# A minibinder against an SMP-30/gluconolaconase/LRE-like protein

Let's begin with a tyrosine. It sits on a strand of our target, an SMP-30/gluconolaconase/LRE-like protein from Pseudomonadota, and shares the site with several valines and a helical stretch rich in charged residues.

Here is the target: MNRLGRDEPLPPQMQGRWIGADDPLSELVVNGGTITCFGSVVNYDHKVIIEKDGALTVGLGVDDDSRIDDFQRENITGLVITPDGRFVVYNVRFGLEFVRPTP

And here is our starting minibinder, 76 residues long: SLEDELKRELKRIYRQFRRVRDDFQDEAPSLGIDNSPGARREFRQLQRTFDQKWDVLLVERDAVKARLAAVQAANQ

Predicted complex (target, then binder):
């Protein structure tokens, strides 16, 4: 799999501001390669963009082995646009659906 | 040397961490995009499998790191 750095943008479909489907106080902002989740920047080193089964997925990772535990359990590590257009973010402990804010 | 052996052991453990991560990532998108109760149950099972493997690796890593630190201190 090809690993892309933080300076490479996430797919256009993920860009912009999102709120939690079940918690409008949860905010996710994607700006280029920068992901801010509830006011905190996700400190990832590389990403992999995968298109499979009509879904568009971004997997996030860290290069430094000393950070692997903290990152995999304490941050989102995956973002997916489903074939039916839902935006789901997840890690090994949770999965959350995000939606565009209402106009 | 014992130090070299422990360094190789630590590298092997980190390869296993990466494999466990990659196994989760390979399956998670398909299960996370399906709203069916069956897919949600499978996703939770995938999460439990990850946690179980991860916890074992953390114990092994910490033990090897402690031994490596002791050997390095003794060799200084």
């Amino acid at each position: 799999m090809n690993r892309l750095g933080r300076d490479e943008p996430l797919p256009p479909q993920m860009q912009g501001r999102w709120i939690g489907a079940d918690d409008p106080l949860s905010e996710l902002v994607v700006n280029g390669g920068t992901i801010t989740c509830f006011g905190s920047v996700v400190n990832y080193d590389h990403k992999v963009i995968i298109e499979k089964d009509g879904a568009l997925t971004v997997g996030l990772g860290v290069d430094d082995d000393s950070r692997i535990d903290d990152f995999q359990r304490e941050n989102i590590t995956g973002l997916v646009i489903t074939p039916d257009g839902r935006f789901v973010v997840y890690n090994v402990r949770f999965g959350l659906e995000f939606v565009r804010p209402t106009p | 040397s014992l130090e070299d052996e422990l360094k190789r052991e630590l590298k092997r453990i980190y390869r296993q961490f990466r494999r466990v991560r990659d196994d989760f990532q390979d399956e998670a998108p398909s299960l996370g995009i399906d709203n069916s109760p069956g897919a949600r149950r499978e996703f939770r099972q995938l999460q439990r499998t990850f946690d179980q493997k991860w916890d074992v690796l953390l114990v092994e890593r910490d033990a090897v790191k402690a031994r490596l630190a002791a050997v390095q201190a003794a060799n200084q």

All the structures and binding changes I describe are computed, not measured. We compare each mutant with the running best from which it is made.

## The strands around the target's Y90

Introduced into this binder, G to I at position 32 is a large improvement for predicted binding. The start has no reliable placement on the target. Now I32, in the binder's first helix, rests against target V80, V88 and Y90, and its backbone hydrogen-bonds to target R86. A branched hydrocarbon probably covers this nonpolar patch as glycine cannot. We keep the swap.

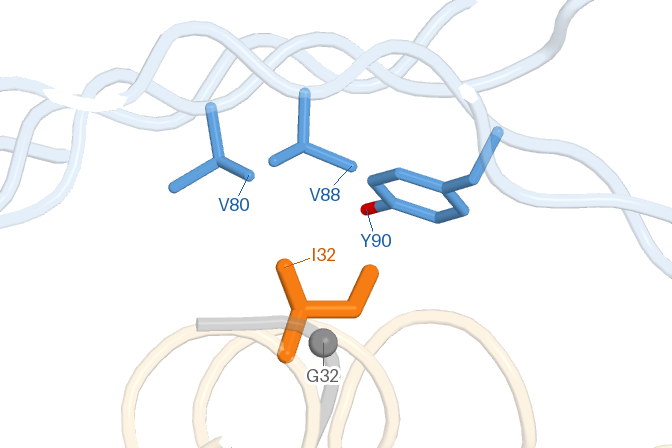
G to I at position 32, with the old residue gray, the new one orange, and target V80, V88 and Y90 blue. Dashes in these pictures mark polar contacts in a single prediction; the text goes by what most predictions agree on, which may be fewer bonds.

The binder bearing F to Y at position 24 is predicted to underperform the running best by far. In the first helix, phenylalanine lies against target Y90, N91 and V92. Tyrosine keeps Y90 and V92, reaches T77 and hydrogen-bonds to N91's backbone, but binder I32 loses its bond to target R86. Perhaps making room for the hydroxyl shifts the binder. F24 stays.

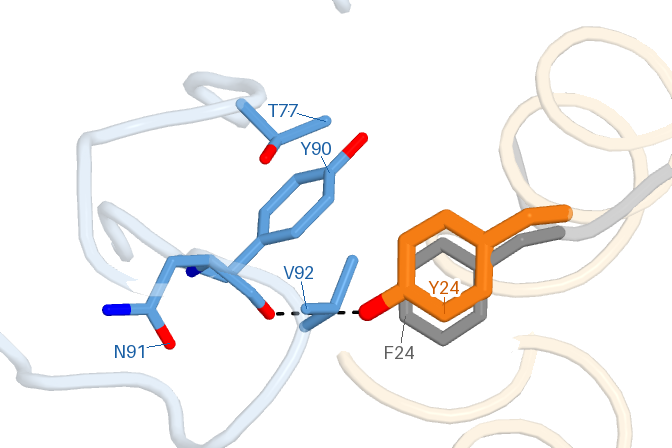
F to Y at position 24, beside target T77, Y90, N91 and V92.

## Between the target's helical stretch and V92

We try Y to G at position 14 with D to Y at position 51; modelled binding holds steady. In the first helix, glycine gives up packing against target D65 and I68, only grazing D65. In the second, position 51 trades a salt bridge with target R73 for contact with V92. Both effects may be small, or they may cancel. We keep neither.

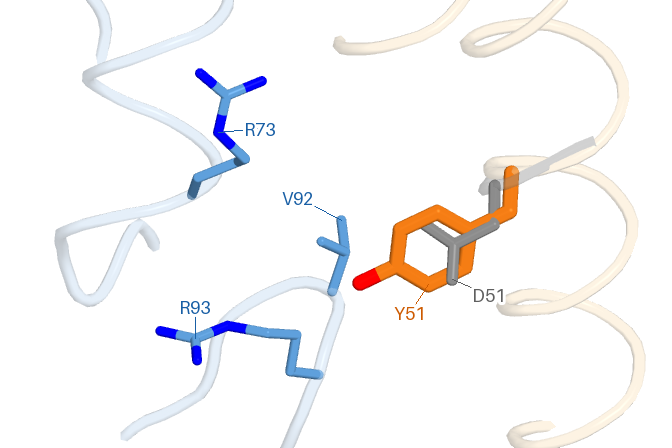
D to Y at position 51, near target R73, V92 and R93.

Applied to the running best, P to M at position 29 with Q to Y at position 47 strongly disfavors predicted binding. The proline meets target T57, and the glutamine, in the second helix, meets V92 and R93. The bulkier mutant cannot be placed reliably, so we have no contacts to tell us why. We discard it.

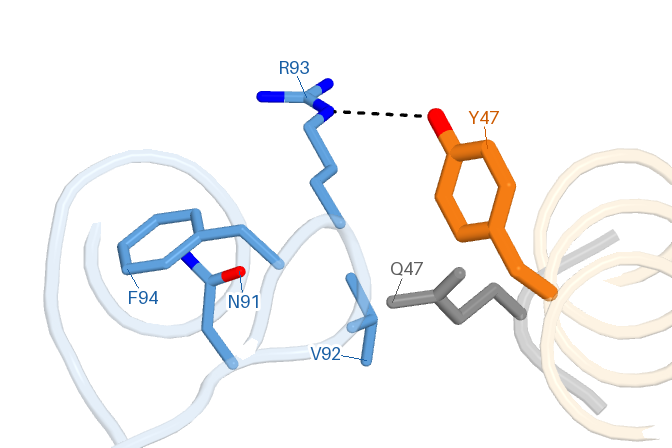
Q to Y at position 47, with target N91, V92, R93 and F94.

Against the target, the mutant with F to T at position 50 and W to F at position 54 is predicted to perform better than the running best. Both swaps shrink second-helix side chains. Threonine still touches target V92, while phenylalanine keeps target I68, D69 and Q72 but loses R73 and the hydrogen bond to D69. The first helix gains contacts, so less bulk may let the binder settle differently. We carry both forward, crediting neither alone.

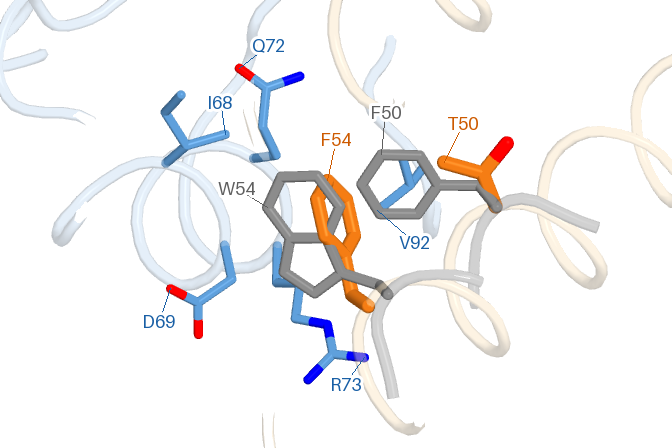
F to T at position 50 and W to F at position 54, among target I68, D69, Q72, R73 and V92.

## Around the target's Q72 and V92

The mutant with R to Y at position 21 shows poorer computed binding. This first-helix arginine touches target I68 and Q72 and bonds to V62's backbone, though it lies near the target's similarly charged R3. Tyrosine bonds instead to the backbones of target L60 and T77, while binder F54 leaves target I68 and D69. Satisfying the hydroxyl may cost packing elsewhere. Arginine stays.

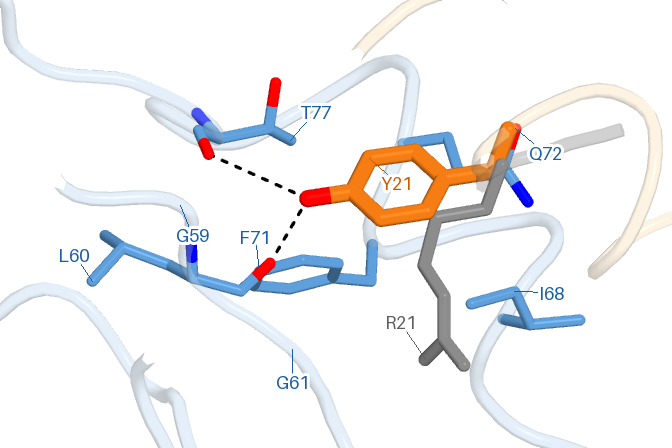
R to Y at position 21, near target L60, I68, Q72 and T77.

Introduced into this binder, R to A at position 21 is a neutral change for predicted binding. Alanine touches only target Q72. Arginine's extra contacts seem dispensable, or perhaps repulsion from target R3 offsets them. The running best stands.

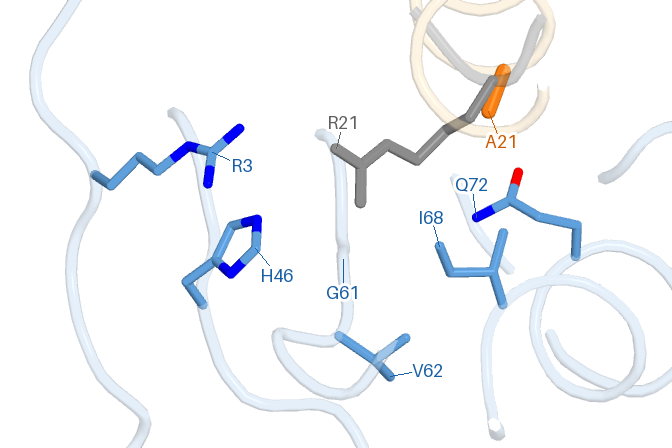
R to A at position 21, with target R3, V62, I68 and Q72.

The binder bearing F to E at position 24 and F to T at position 43 falls far below the running best in predicted binding. Both phenylalanines, one from each helix, lean on target Y90. Glutamate retains only target V92, and threonine has no lasting contact. Uncovering the tyrosine is a likely cause, though we cannot divide the blame. Both rings stay.

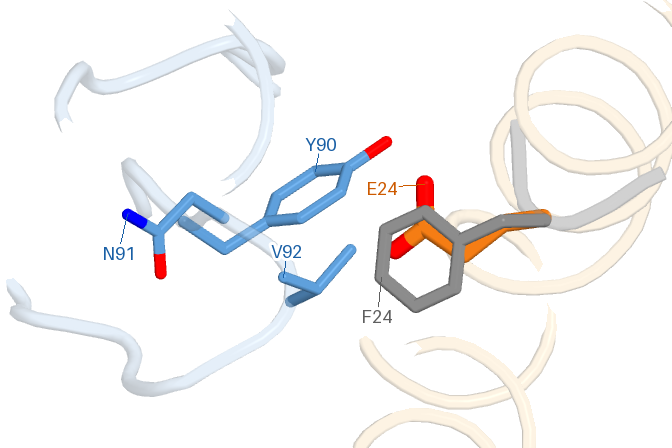
F to E at position 24, facing target Y90, N91 and V92.

We try F to L at position 24; binding holds steady, according to the model. Leucine loses target N91 but still covers Y90 and V92, which suggests that nonpolar packing matters more here than aromaticity. We stay with phenylalanine.

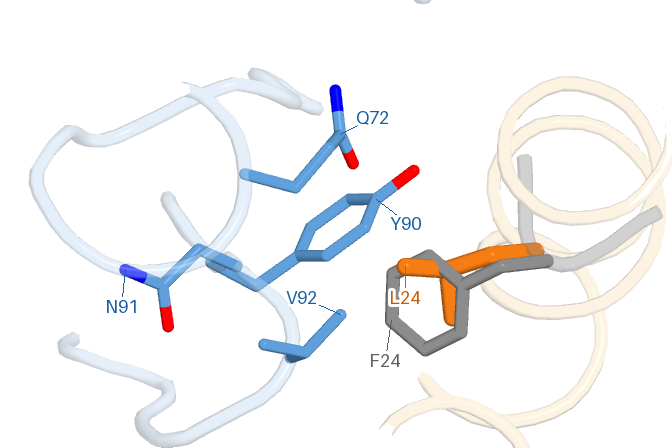
F to L at position 24, beside target Q72, Y90, N91 and V92.

Applied to the running best, D to K at position 51 is predicted to be binding-neutral. Aspartate here forms salt bridges with target R73 and R93, whereas lysine simply lies against V92. Since even charge reversal is tolerated, those bridges probably add little overall. The swap is left behind.

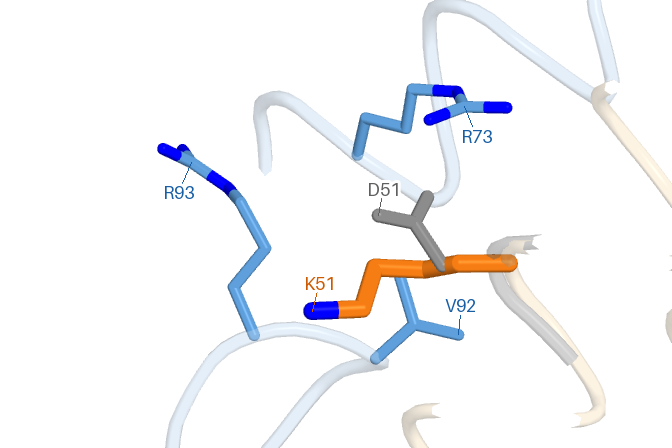
D to K at position 51, with target R73, V92 and R93.

Against the target, the mutant with R to F at position 21 is expected to perform on par with the running best. The ring loses the bond to target V62, keeps I68 and Q72, and adds F71 and T77. So a ring fits, which points to the hydroxyl as tyrosine's likely problem. We retain arginine.

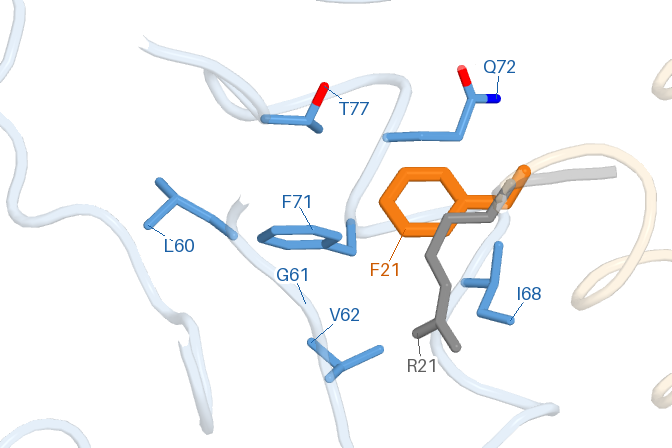
R to F at position 21, among target I68, F71, Q72 and T77.

## The target's D69 and R73

The mutant with D to T at position 51 and L to S at position 58 shows better predicted binding. Threonine gives up the salt bridges and just brushes target R73 and V92. Further along the second helix, serine only skims target D69 and R73, where leucine sits firmly against D69. Binder R61 gains a salt bridge to target D69, which may help, but binder F54 loses packing, so the contacts explain the gain poorly. Both swaps go forward.

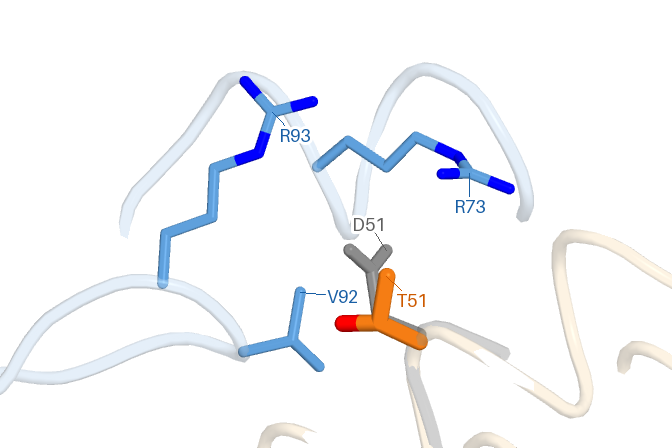
D to T at position 51, near target R73, V92 and R93.

Introduced together, F to R at position 17 and Q to Y at position 25 are a setback for modelled binding. In the first helix, phenylalanine's packing against target I68 and D69 gives way to glancing contacts. Tyrosine replaces glutamine's hydrogen bond to target Y90 with bonds to L60, Q72 and T77, and binder R61 loses its salt bridge. The new bonds apparently fail to repay the losses. We keep neither swap.

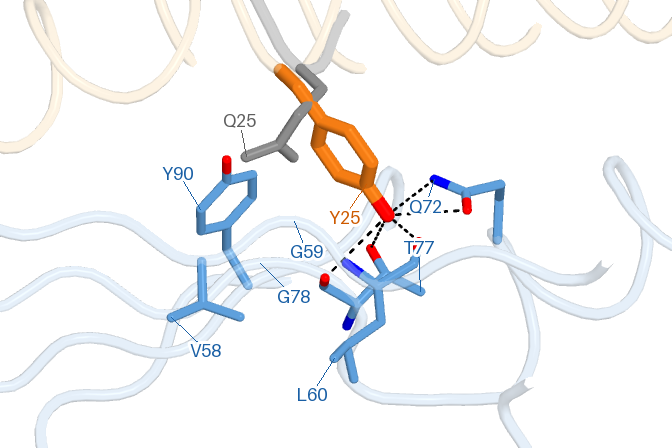
Q to Y at position 25, with target G59, L60, Q72, T77 and Y90.

The binder bearing F to R at position 17 and F to Q at position 54 is predicted to underperform the running best. This time arginine keeps target I68 and D69 and forms a salt bridge with D69. Glutamine trades the ring's packing against target Q72 for hydrogen bonds to Q72 and R73. Polar groups must shed water to make such bonds, which may outweigh the gain. Binder R17 is the suspect common to both mutants, but is never tested alone. The phenylalanines stay.

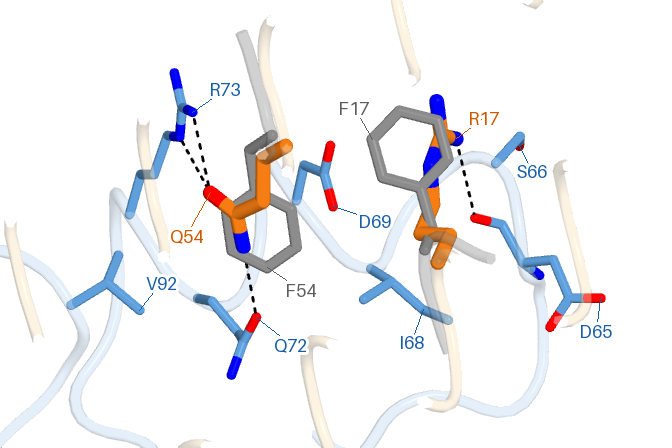
F to R at position 17 and F to Q at position 54, along target I68, D69, Q72 and R73.

## The edge by the target's P83

We try I to A at position 33; computed binding holds steady. Near the end of the first helix, isoleucine touches target A55 and P83, while alanine touches T82. The binder's backbone bond to target R86 survives, so the larger side chain seems optional. The running best is unchanged.

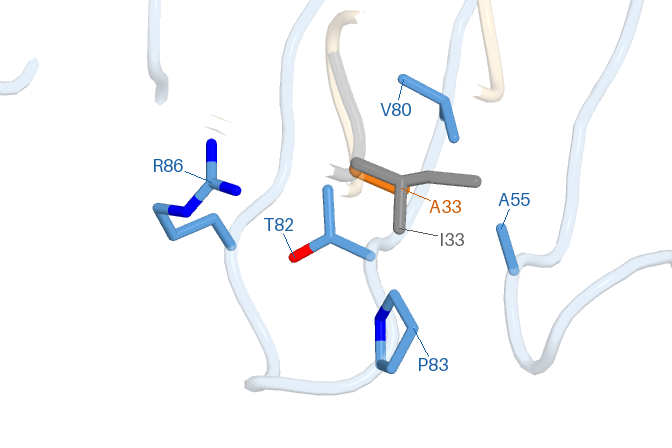
I to A at position 33, beside target A55, T82, P83 and R86.

Applied to the running best, I to T at position 33 is neutral for predicted binding. Threonine loses target A55 but keeps P83 and the bond to R86, as we might expect of a bond made through the backbone. Isoleucine stays.

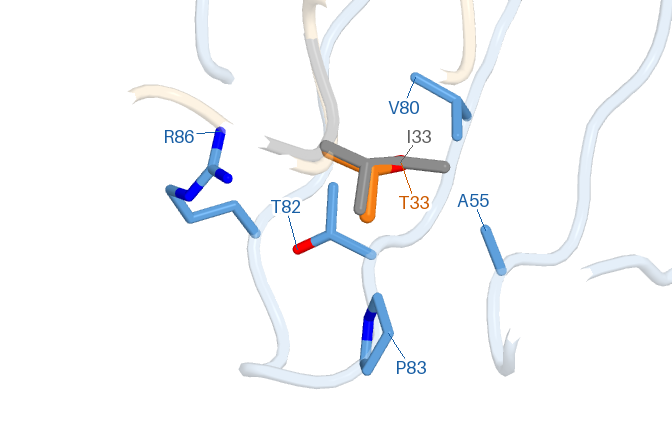
I to T at position 33, with target A55, T82, P83 and R86.

## Around the target's D65 and I68

Against the target, the mutant with Y to H at position 14 and R to D at position 21 is predicted to perform worse than the running best. Histidine preserves contact with target D65 and S66. Aspartate keeps target I68 and Q72, hydrogen-bonding to Q72 instead of V62. A negative charge may sit badly near the target's acidic D65 and D69, but we cannot separate the swaps. Neither is kept.

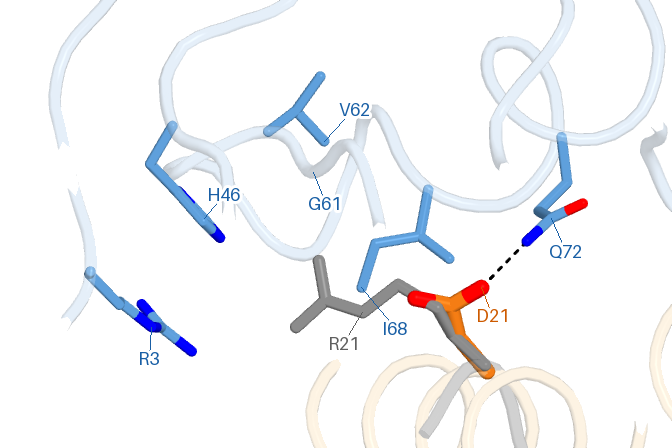
R to D at position 21, near target R3, V62, I68 and Q72.

## The whole interface

The best design overall carries G to I at position 32, F to T at position 50, D to T at position 51, W to F at position 54 and L to S at position 58. Its interface is confidently modelled, and its predicted binding is far better than the start's.

Here is its sequence: SLEDELKRELKRIYRQFRRVRDDFQDEAPSLIIDNSPGARREFRQLQRTTTQKFDVLSVERDAVKARLAAVQAANQ

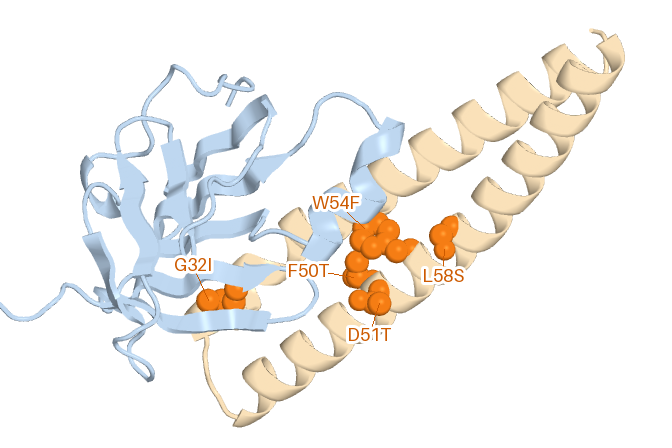
The final complex, with the target pale blue, the binder pale orange, and side chains that differ from the start as orange spheres.

So what does this target want? Above all, the predictions favor nonpolar cover for its Y90 and the nearby valines. On the binder, that means isoleucine at 32, phenylalanine or leucine at 24, and possibly phenylalanine at 43.

Toward the target's helical stretch and V92, they favor phenylalanines at binder positions 17 and 54 and small polar residues at 50, 51 and 58, though that evidence comes from paired swaps. Binder R18, D55 and R61 supply salt bridges whose worth is untested. Position 33 tolerates alanine or threonine, and 21 tolerates alanine or phenylalanine.

The predictions argue against glycine at 32 and tyrosine at 21 or 24. With less certainty about which swap is responsible, they also discourage acids at 21 or 24, arginine at 17, and methionine at 29 together with tyrosine at 47. Several mutants gain hydrogen bonds and still fall behind, so the predictions favor securing the nonpolar packing first.